# Minibinder variants against a Corynebacterium chemotaxis protein

Target, a Corynebacterium chemotaxis protein (possibly one domain of it): MTDVFFDEQDVSQRLNRVIEENQAQRSAHMADVPAFSPAAAGRDFAGQGARIQAMLERLHSRGVWRLDNITATAAAARAQIKEFSALDEANAASLTHAEPSFGGGVR

Starting 69-residue minibinder: SIELEIELIKAIARVKSLLKAFDQAKKDGKDPSKELAEAFLDAIAYALSVADKVDKELVKKEGFKPNNN

Backbone model:
């Protein structure tokens, strides 16, 4: 039967990787700002140029929002797992002896 | 849903491809065609509509903060 303790350590490492990858994606996204001026819409579409630019900026901004929330969510989950592990360690220490149990840290 | 997230990635990729076509026309000293400009506007609008669906799911399902943008 799989130990819940194993899942907590594995989940924390996976959360670290998610944060690192997401921050790399955020940096690439910030470097990839849409370079569209209203004049680039051409003469036949000149009235839409500012609208196109605003829509592109909005789409780019939505990407930043999404990436920042993914990072914040992963960081919050990591903090919760850390708090959970610290409570488990405190409970084990209060028993005044170490028992060799890999069930330790299991919720 | 993963289907919506994949659709968003595809929609954004299309927007980026069309933006590159605008950049290429500029380098060639040409105005973009009407068809290119219309496809670009449609692609951006579609990407925003898909993003709205994905973002609403993220707010409801994952507790993301609402986006007013």
């Amino acid at each position: 039967m799989t130990d819940v303790f194993f899942d907590e350590q594995d989940v924390s490492q996976r959360l670290n990787r998610v944060i690192e990858e997401n921050q790399a994606q955020r940096s690439a996204h910030m470097a990839d700002v849409p370079a569209f001026s209203p004049a680039a819409a051409g003469r036949d579409f000149a009235g839409q140029g500012a609208r196109i630019q605003a829509m592109l900026e909005r789409l780019h901004s939505r990407g930043v929002w999404r990436l920042d929330n993914i990072t914040a969510t992963a960081a919050a989950a990591r903090a919760q797992i850390k708090e959970f592990s610290a409570l488990d360690e405190a409970n084990a220490a209060s028993l005044t002896h170490a028992e060799p149990s890999f069930g330790g840290g299991v919720r | 849903s993963i289907e919506l997230e994949i659709e968003l990635i595809k929609a954004i990729a299309r927007v980026k491809s069309l933006l590159k076509a605008f950049d290429q026309a500029k380098k060639d000293g040409k105005d973009p065609s009407k068809e290119l400009a219309e496809a670009f506007l449609d692609a951006i609008a579609y990407a925003l509509s898909v993003a709205d669906k994905v973002d609403k799911e993220l707010v409801k399902k994952e507790g993301f903060k609402p986006n007013n943008n």

All structures and binding outcomes here are computational estimates, and none has been measured.

The site is mostly helical. Target F36, F45, I52, M55, L56 and L59 form a hydrophobic surface, with D32 and R43 in the adjoining loops. Further along the target helix lie R58, R62 and R66, together with W65. The binder covers the site with two helices, their connecting loop and a C-terminal tail. Each round starts from the baseline, the best design so far.

## 1. D55→E

Binder D55, in helix 2, forms salt bridges with target R62 and R66 and rests against W65. Lengthening it is predicted to diminish binding, so the baseline stays. E55 keeps the R62 bridge but loses the one to R66, and binder D52 loses its own bridge to R62. The extra methylene probably misplaces the charge between the arginines.

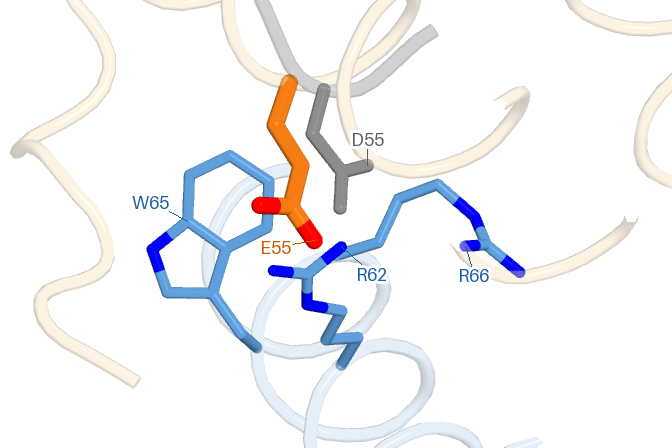
D55→E beside target R62, W65 and R66, with the old side chain gray, the new one orange and target residues blue. Here and below, any dashes link polar atoms that lie close in one sampled model; the text counts only contacts that most of the models share.

## 2. K65→Y

In the binder's tail, K65 makes backbone hydrogen bonds with target W65 and N69. The tyrosine variant is predicted to bind far worse and is dropped. It has no reliable modelled pose, and backbone contacts alone do not explain why this side chain matters.

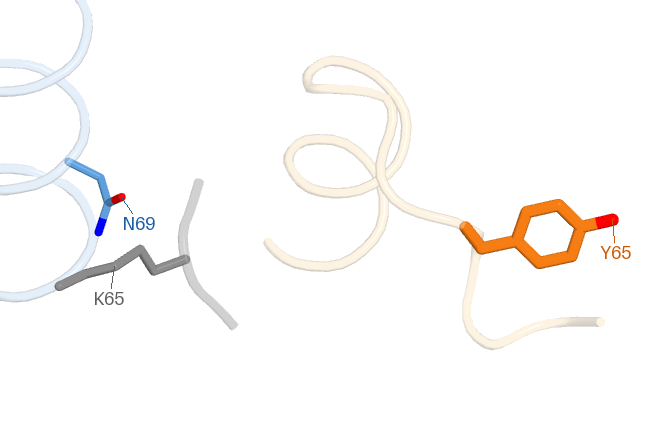
K65→Y near target N69, with the variant laid onto the earlier design's pose.

## 3. L58→A

Binder L58, in helix 2, lies against target R66. Alanine is predicted to diminish binding sharply, so leucine stays. The variant cannot be placed with confidence. Leucine may be needed to support the arginine that binder D55 pairs with.

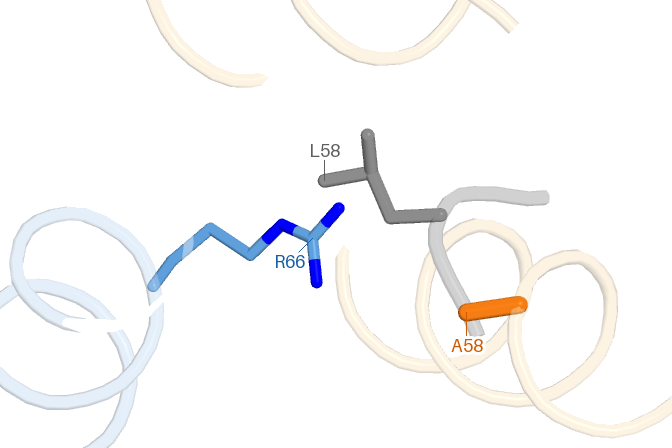
L58→A beside target R66.

## 4. L8→Y

L8, in binder helix 1, only grazes target R66. With tyrosine the design is predicted to bind worse, and the baseline holds. Y8 makes the same marginal contact, so the contacts leave this loss unexplained.

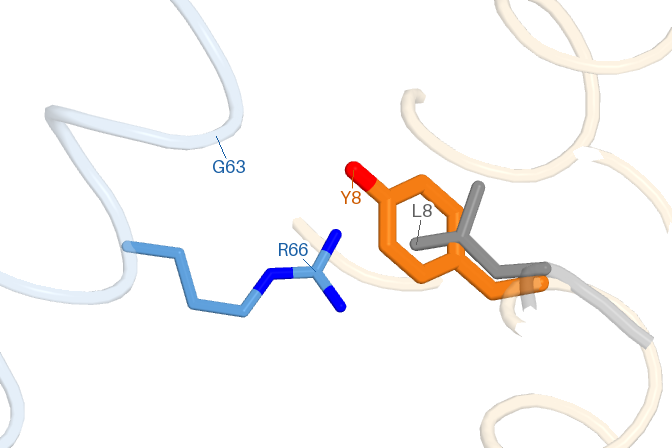
L8→Y near target G63 and R66.

## 5. K16→R

Binder K16, in helix 1, forms a salt bridge with target D32. Arginine is predicted to diminish binding greatly and is not kept. No dependable pose emerges. Since the charge is unchanged, the longer reach or broader tip of arginine may be the difficulty.

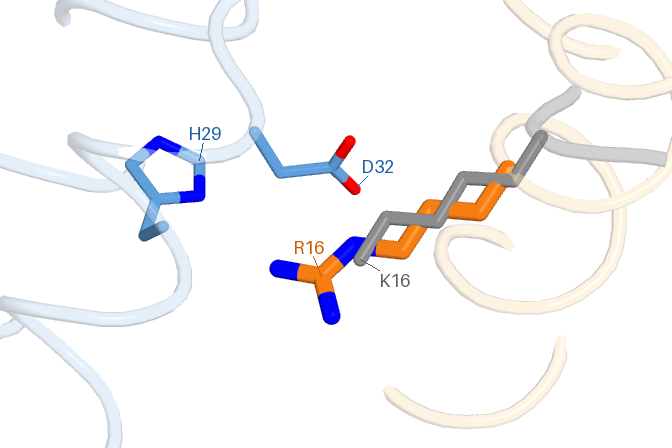
K16→R near target H29 and D32.

## 6. A51→M

A51, in binder helix 2, lightly brushes target L59, R62 and R66. The methionine variant is predicted to bind much worse, so alanine remains. Its placement on the target is uncertain. A long side chain plausibly has no room where the helices approach each other.

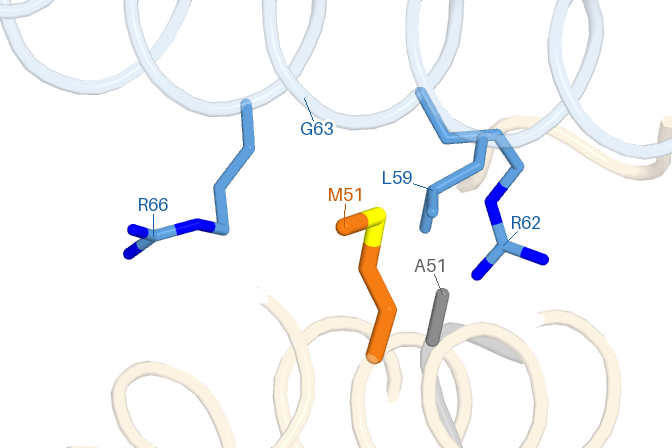
A51→M among target L59, R62, G63 and R66.

## 7. I44→L/N67→P

Binder I44, in helix 2, contacts target M55 and L56, while N67 in the tail leans on target W65. Together the replacements are predicted to boost binding, and both enter the baseline. L44 additionally reaches target I52, and P67 adds R62. Target R58 gains a salt bridge with binder D52 and a backbone hydrogen bond with binder N69. Fuller packing and a stiffer tail could both contribute, but this round cannot separate them.

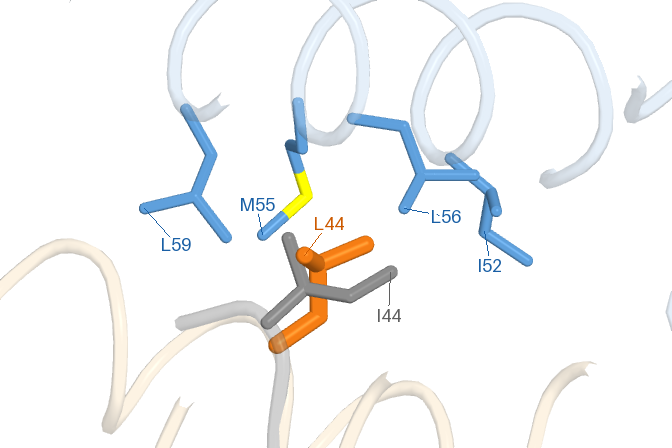
I44→L among target I52, M55, L56 and L59.

## 8. P67→N

Binder P67 sits against target R62 and W65. Restoring asparagine while keeping L44 is predicted to diminish binding, so proline stays. N67 touches only W65, and the bridge from binder D52 to target R58 disappears. Proline thus appears to contribute in its own right, perhaps by restraining the tail.

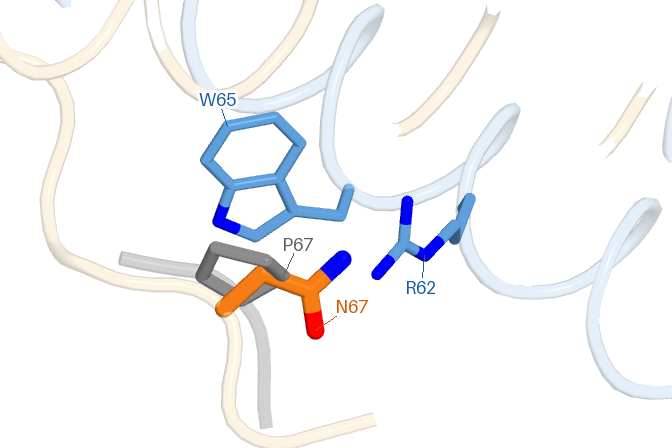
P67→N beside target R62 and W65.

## 9. F40→Q

F40, in binder helix 2, meets target F36, I52 and L56. The glutamine variant is predicted to bind better and becomes the baseline. Q40 retains only I52, but binder L19 now reaches target L56, binder L41 reaches target Q48, and binder K34 takes over from A37 against target F45. Removing the bulky ring may let the surrounding residues settle more favorably.

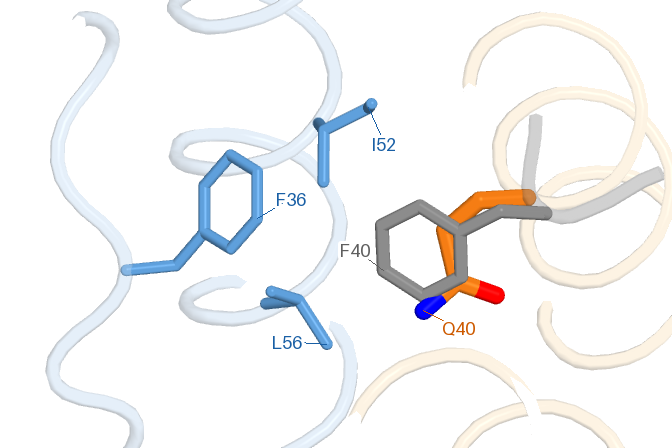
F40→Q near target F36, I52 and L56.

## 10. L44→V

Binder L44 nestles among target I52, M55 and L56. Valine is predicted to diminish binding and is set aside. Like the earlier isoleucine, it contacts M55 and L56 but misses I52, suggesting that β-branched side chains lack the shape to span this patch.

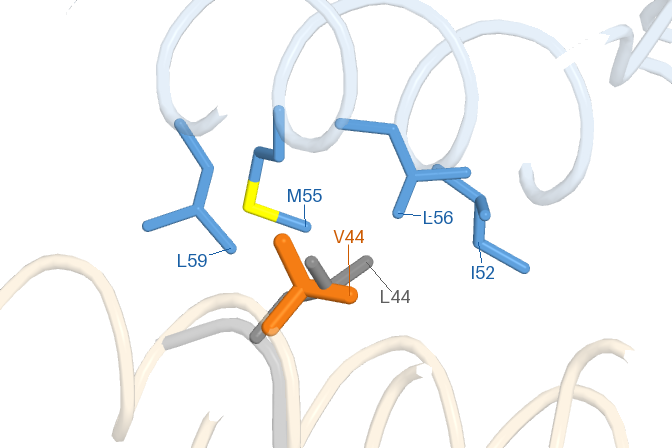
L44→V among target I52, M55, L56 and L59.

## 11. N69→Q

The binder's last residue, N69, rests on target R58 and hydrogen bonds with S61 and R62, including a backbone bond with R62. Glutamine gives a design predicted to bind worse, leaving the baseline unchanged. Only the R58 contact survives, probably because the longer side chain carries its amide past its partners.

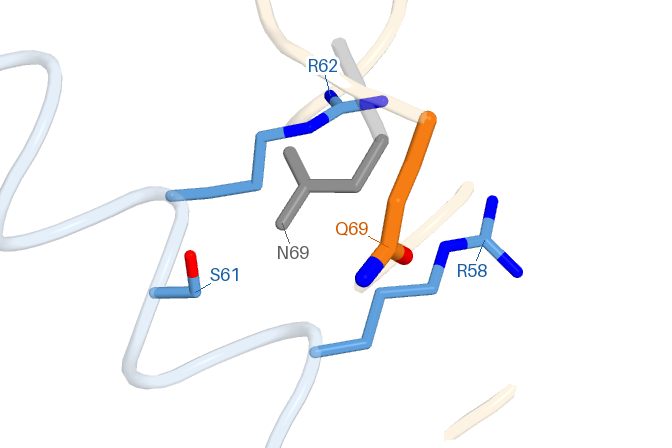
N69→Q beside target R58, S61 and R62.

## 12. F64→M

F64, in the binder's tail, lies against target W65, N69 and I70. The replacement is predicted to diminish binding, so phenylalanine stays. M64 keeps only target N69. The salt bridges to target R43 and R58 also go, as does binder N69's backbone bond with target R62. The ring may act as an anchor that steadies the wider interface.

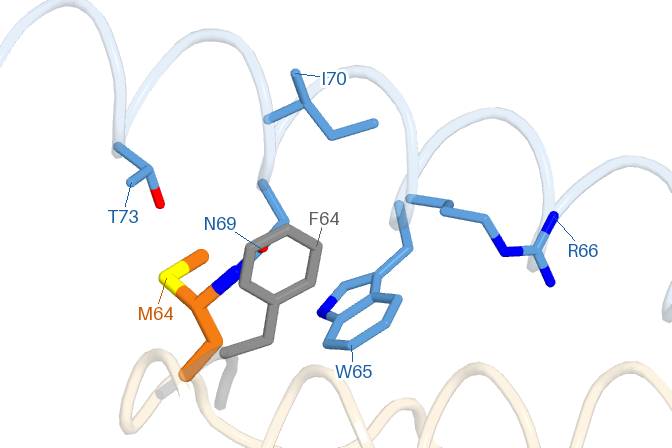
F64→M near target W65, N69 and I70.

## 13. L44→F

Binder L44 spans target I52, M55 and L56. With phenylalanine the design is predicted to bind far worse, and leucine is retained. No convincing pose is found. The ring is likely too large or rigid for the space that leucine fills.

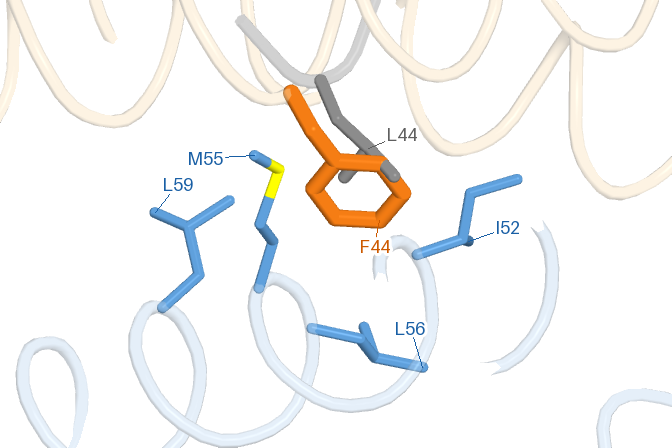
L44→F among target I52, M55, L56 and L59.

## 14. V59→I

V59, in binder helix 2, touches target W65. Predicted binding is about the same with isoleucine, and the baseline keeps valine. I59 also touches W65, so the added carbon seems to find no new partner.

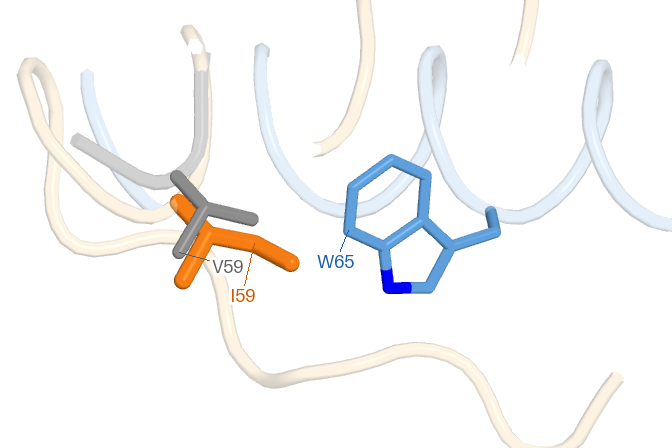
V59→I beside target W65.

## 15. D31→E

D31, in the loop between the binder's helices, contacts target G42 and forms a salt bridge with R43. Glutamate is predicted to boost binding and is carried forward. E31 trades those contacts for a hydrogen bond to the backbone of R43. Its extra length may allow a better fit to this target loop.

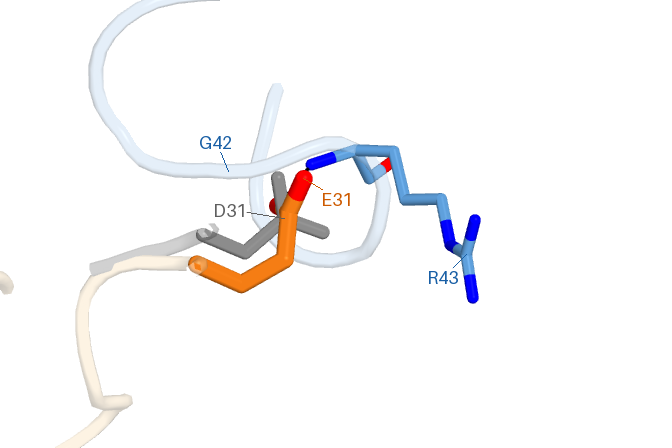
D31→E beside target G42 and R43.

## 16. A45→M/N69→Y

Binder A45, in helix 2, just skims target M55, while binder N69 hydrogen bonds with target R58, S61 and R62. The pair is predicted to diminish binding, and neither is kept. M45 now packs against M55, but Y69 finds no stable contact, and binder D52 loses its bridge to R58. The lost polar network may outweigh the added packing, though neither replacement is tested alone.

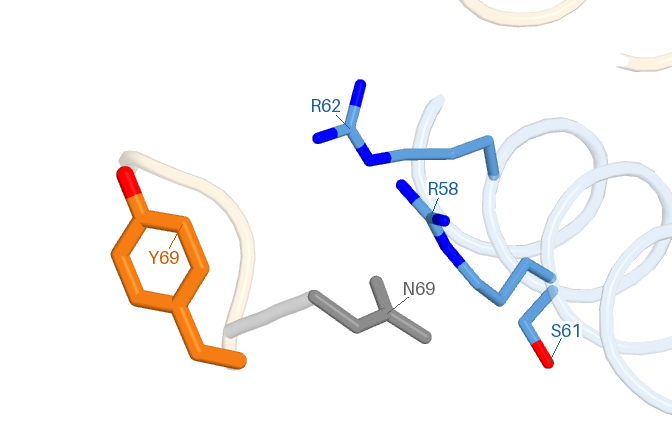
N69→Y near target R58, S61 and R62.

## 17. L19→M/L48→A

Binder L19, in helix 1, contacts target F36 and L56, and L48, in helix 2, covers target M55, R58 and L59. This variant is predicted to bind worse, so both leucines stay. M19 keeps the same partners, whereas A48 scarcely reaches R58 and binder N69 stops packing against that arginine. A gap at position 48 is a plausible cause, but a cost from M19 cannot be excluded.

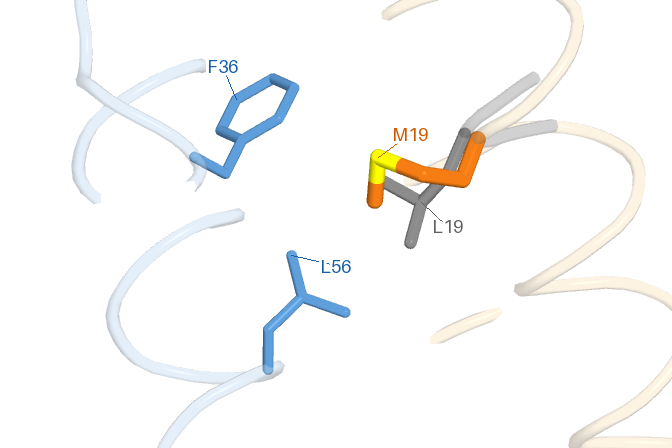
L19→M beside target F36 and L56.

## The final design and what the target favors

The highest-ranked design carries D31→E/F40→Q/I44→L/N67→P and is predicted to bind far better than the start, with a confidently modelled interface.

Final sequence: SIELEIELIKAIARVKSLLKAFDQAKKDGKEPSKELAEAQLDALAYALSVADKVDKELVKKEGFKPPNN

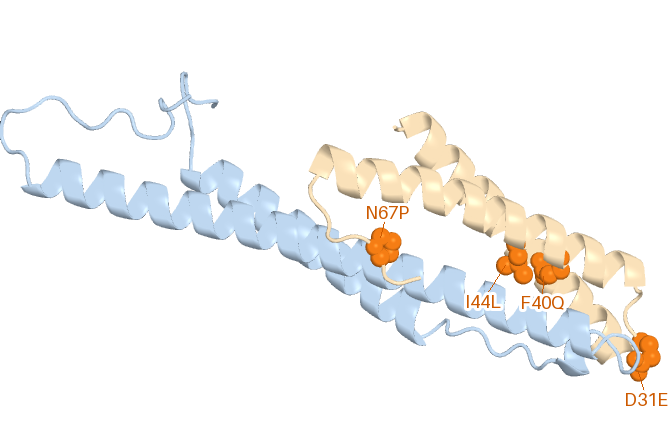
The final complex, with the target pale blue, the binder pale orange and side chains that differ from the start as orange spheres.

Over the target's hydrophobic surface, the predictions favor fit over bulk. Leucine at binder position 44 reaches target I52, M55 and L56, with binder L19 and L48 covering the neighboring surface. Position 40 does better with glutamine than with phenylalanine, and position 51 with alanine than with methionine.

At polar positions, the predictions favor particular lengths: binder K16 for target D32, binder E31 for the backbone of target R43, and binder D55, alongside D52, for the target's arginine cluster. Around target W65 and R66, they favor leucine at binder position 58, an aromatic ring at 64 and proline at 67, while 59 accepts valine or isoleucine. Asparagine at binder position 69 ties the tail to target R58, S61 and R62.

The binder changes to avoid, according to these predictions, are valine or phenylalanine at 44, bulk at 51, trimming 58, tyrosine at 8 or 65, and longer versions of the side chains at 16, 55 and 69, however conservative those look.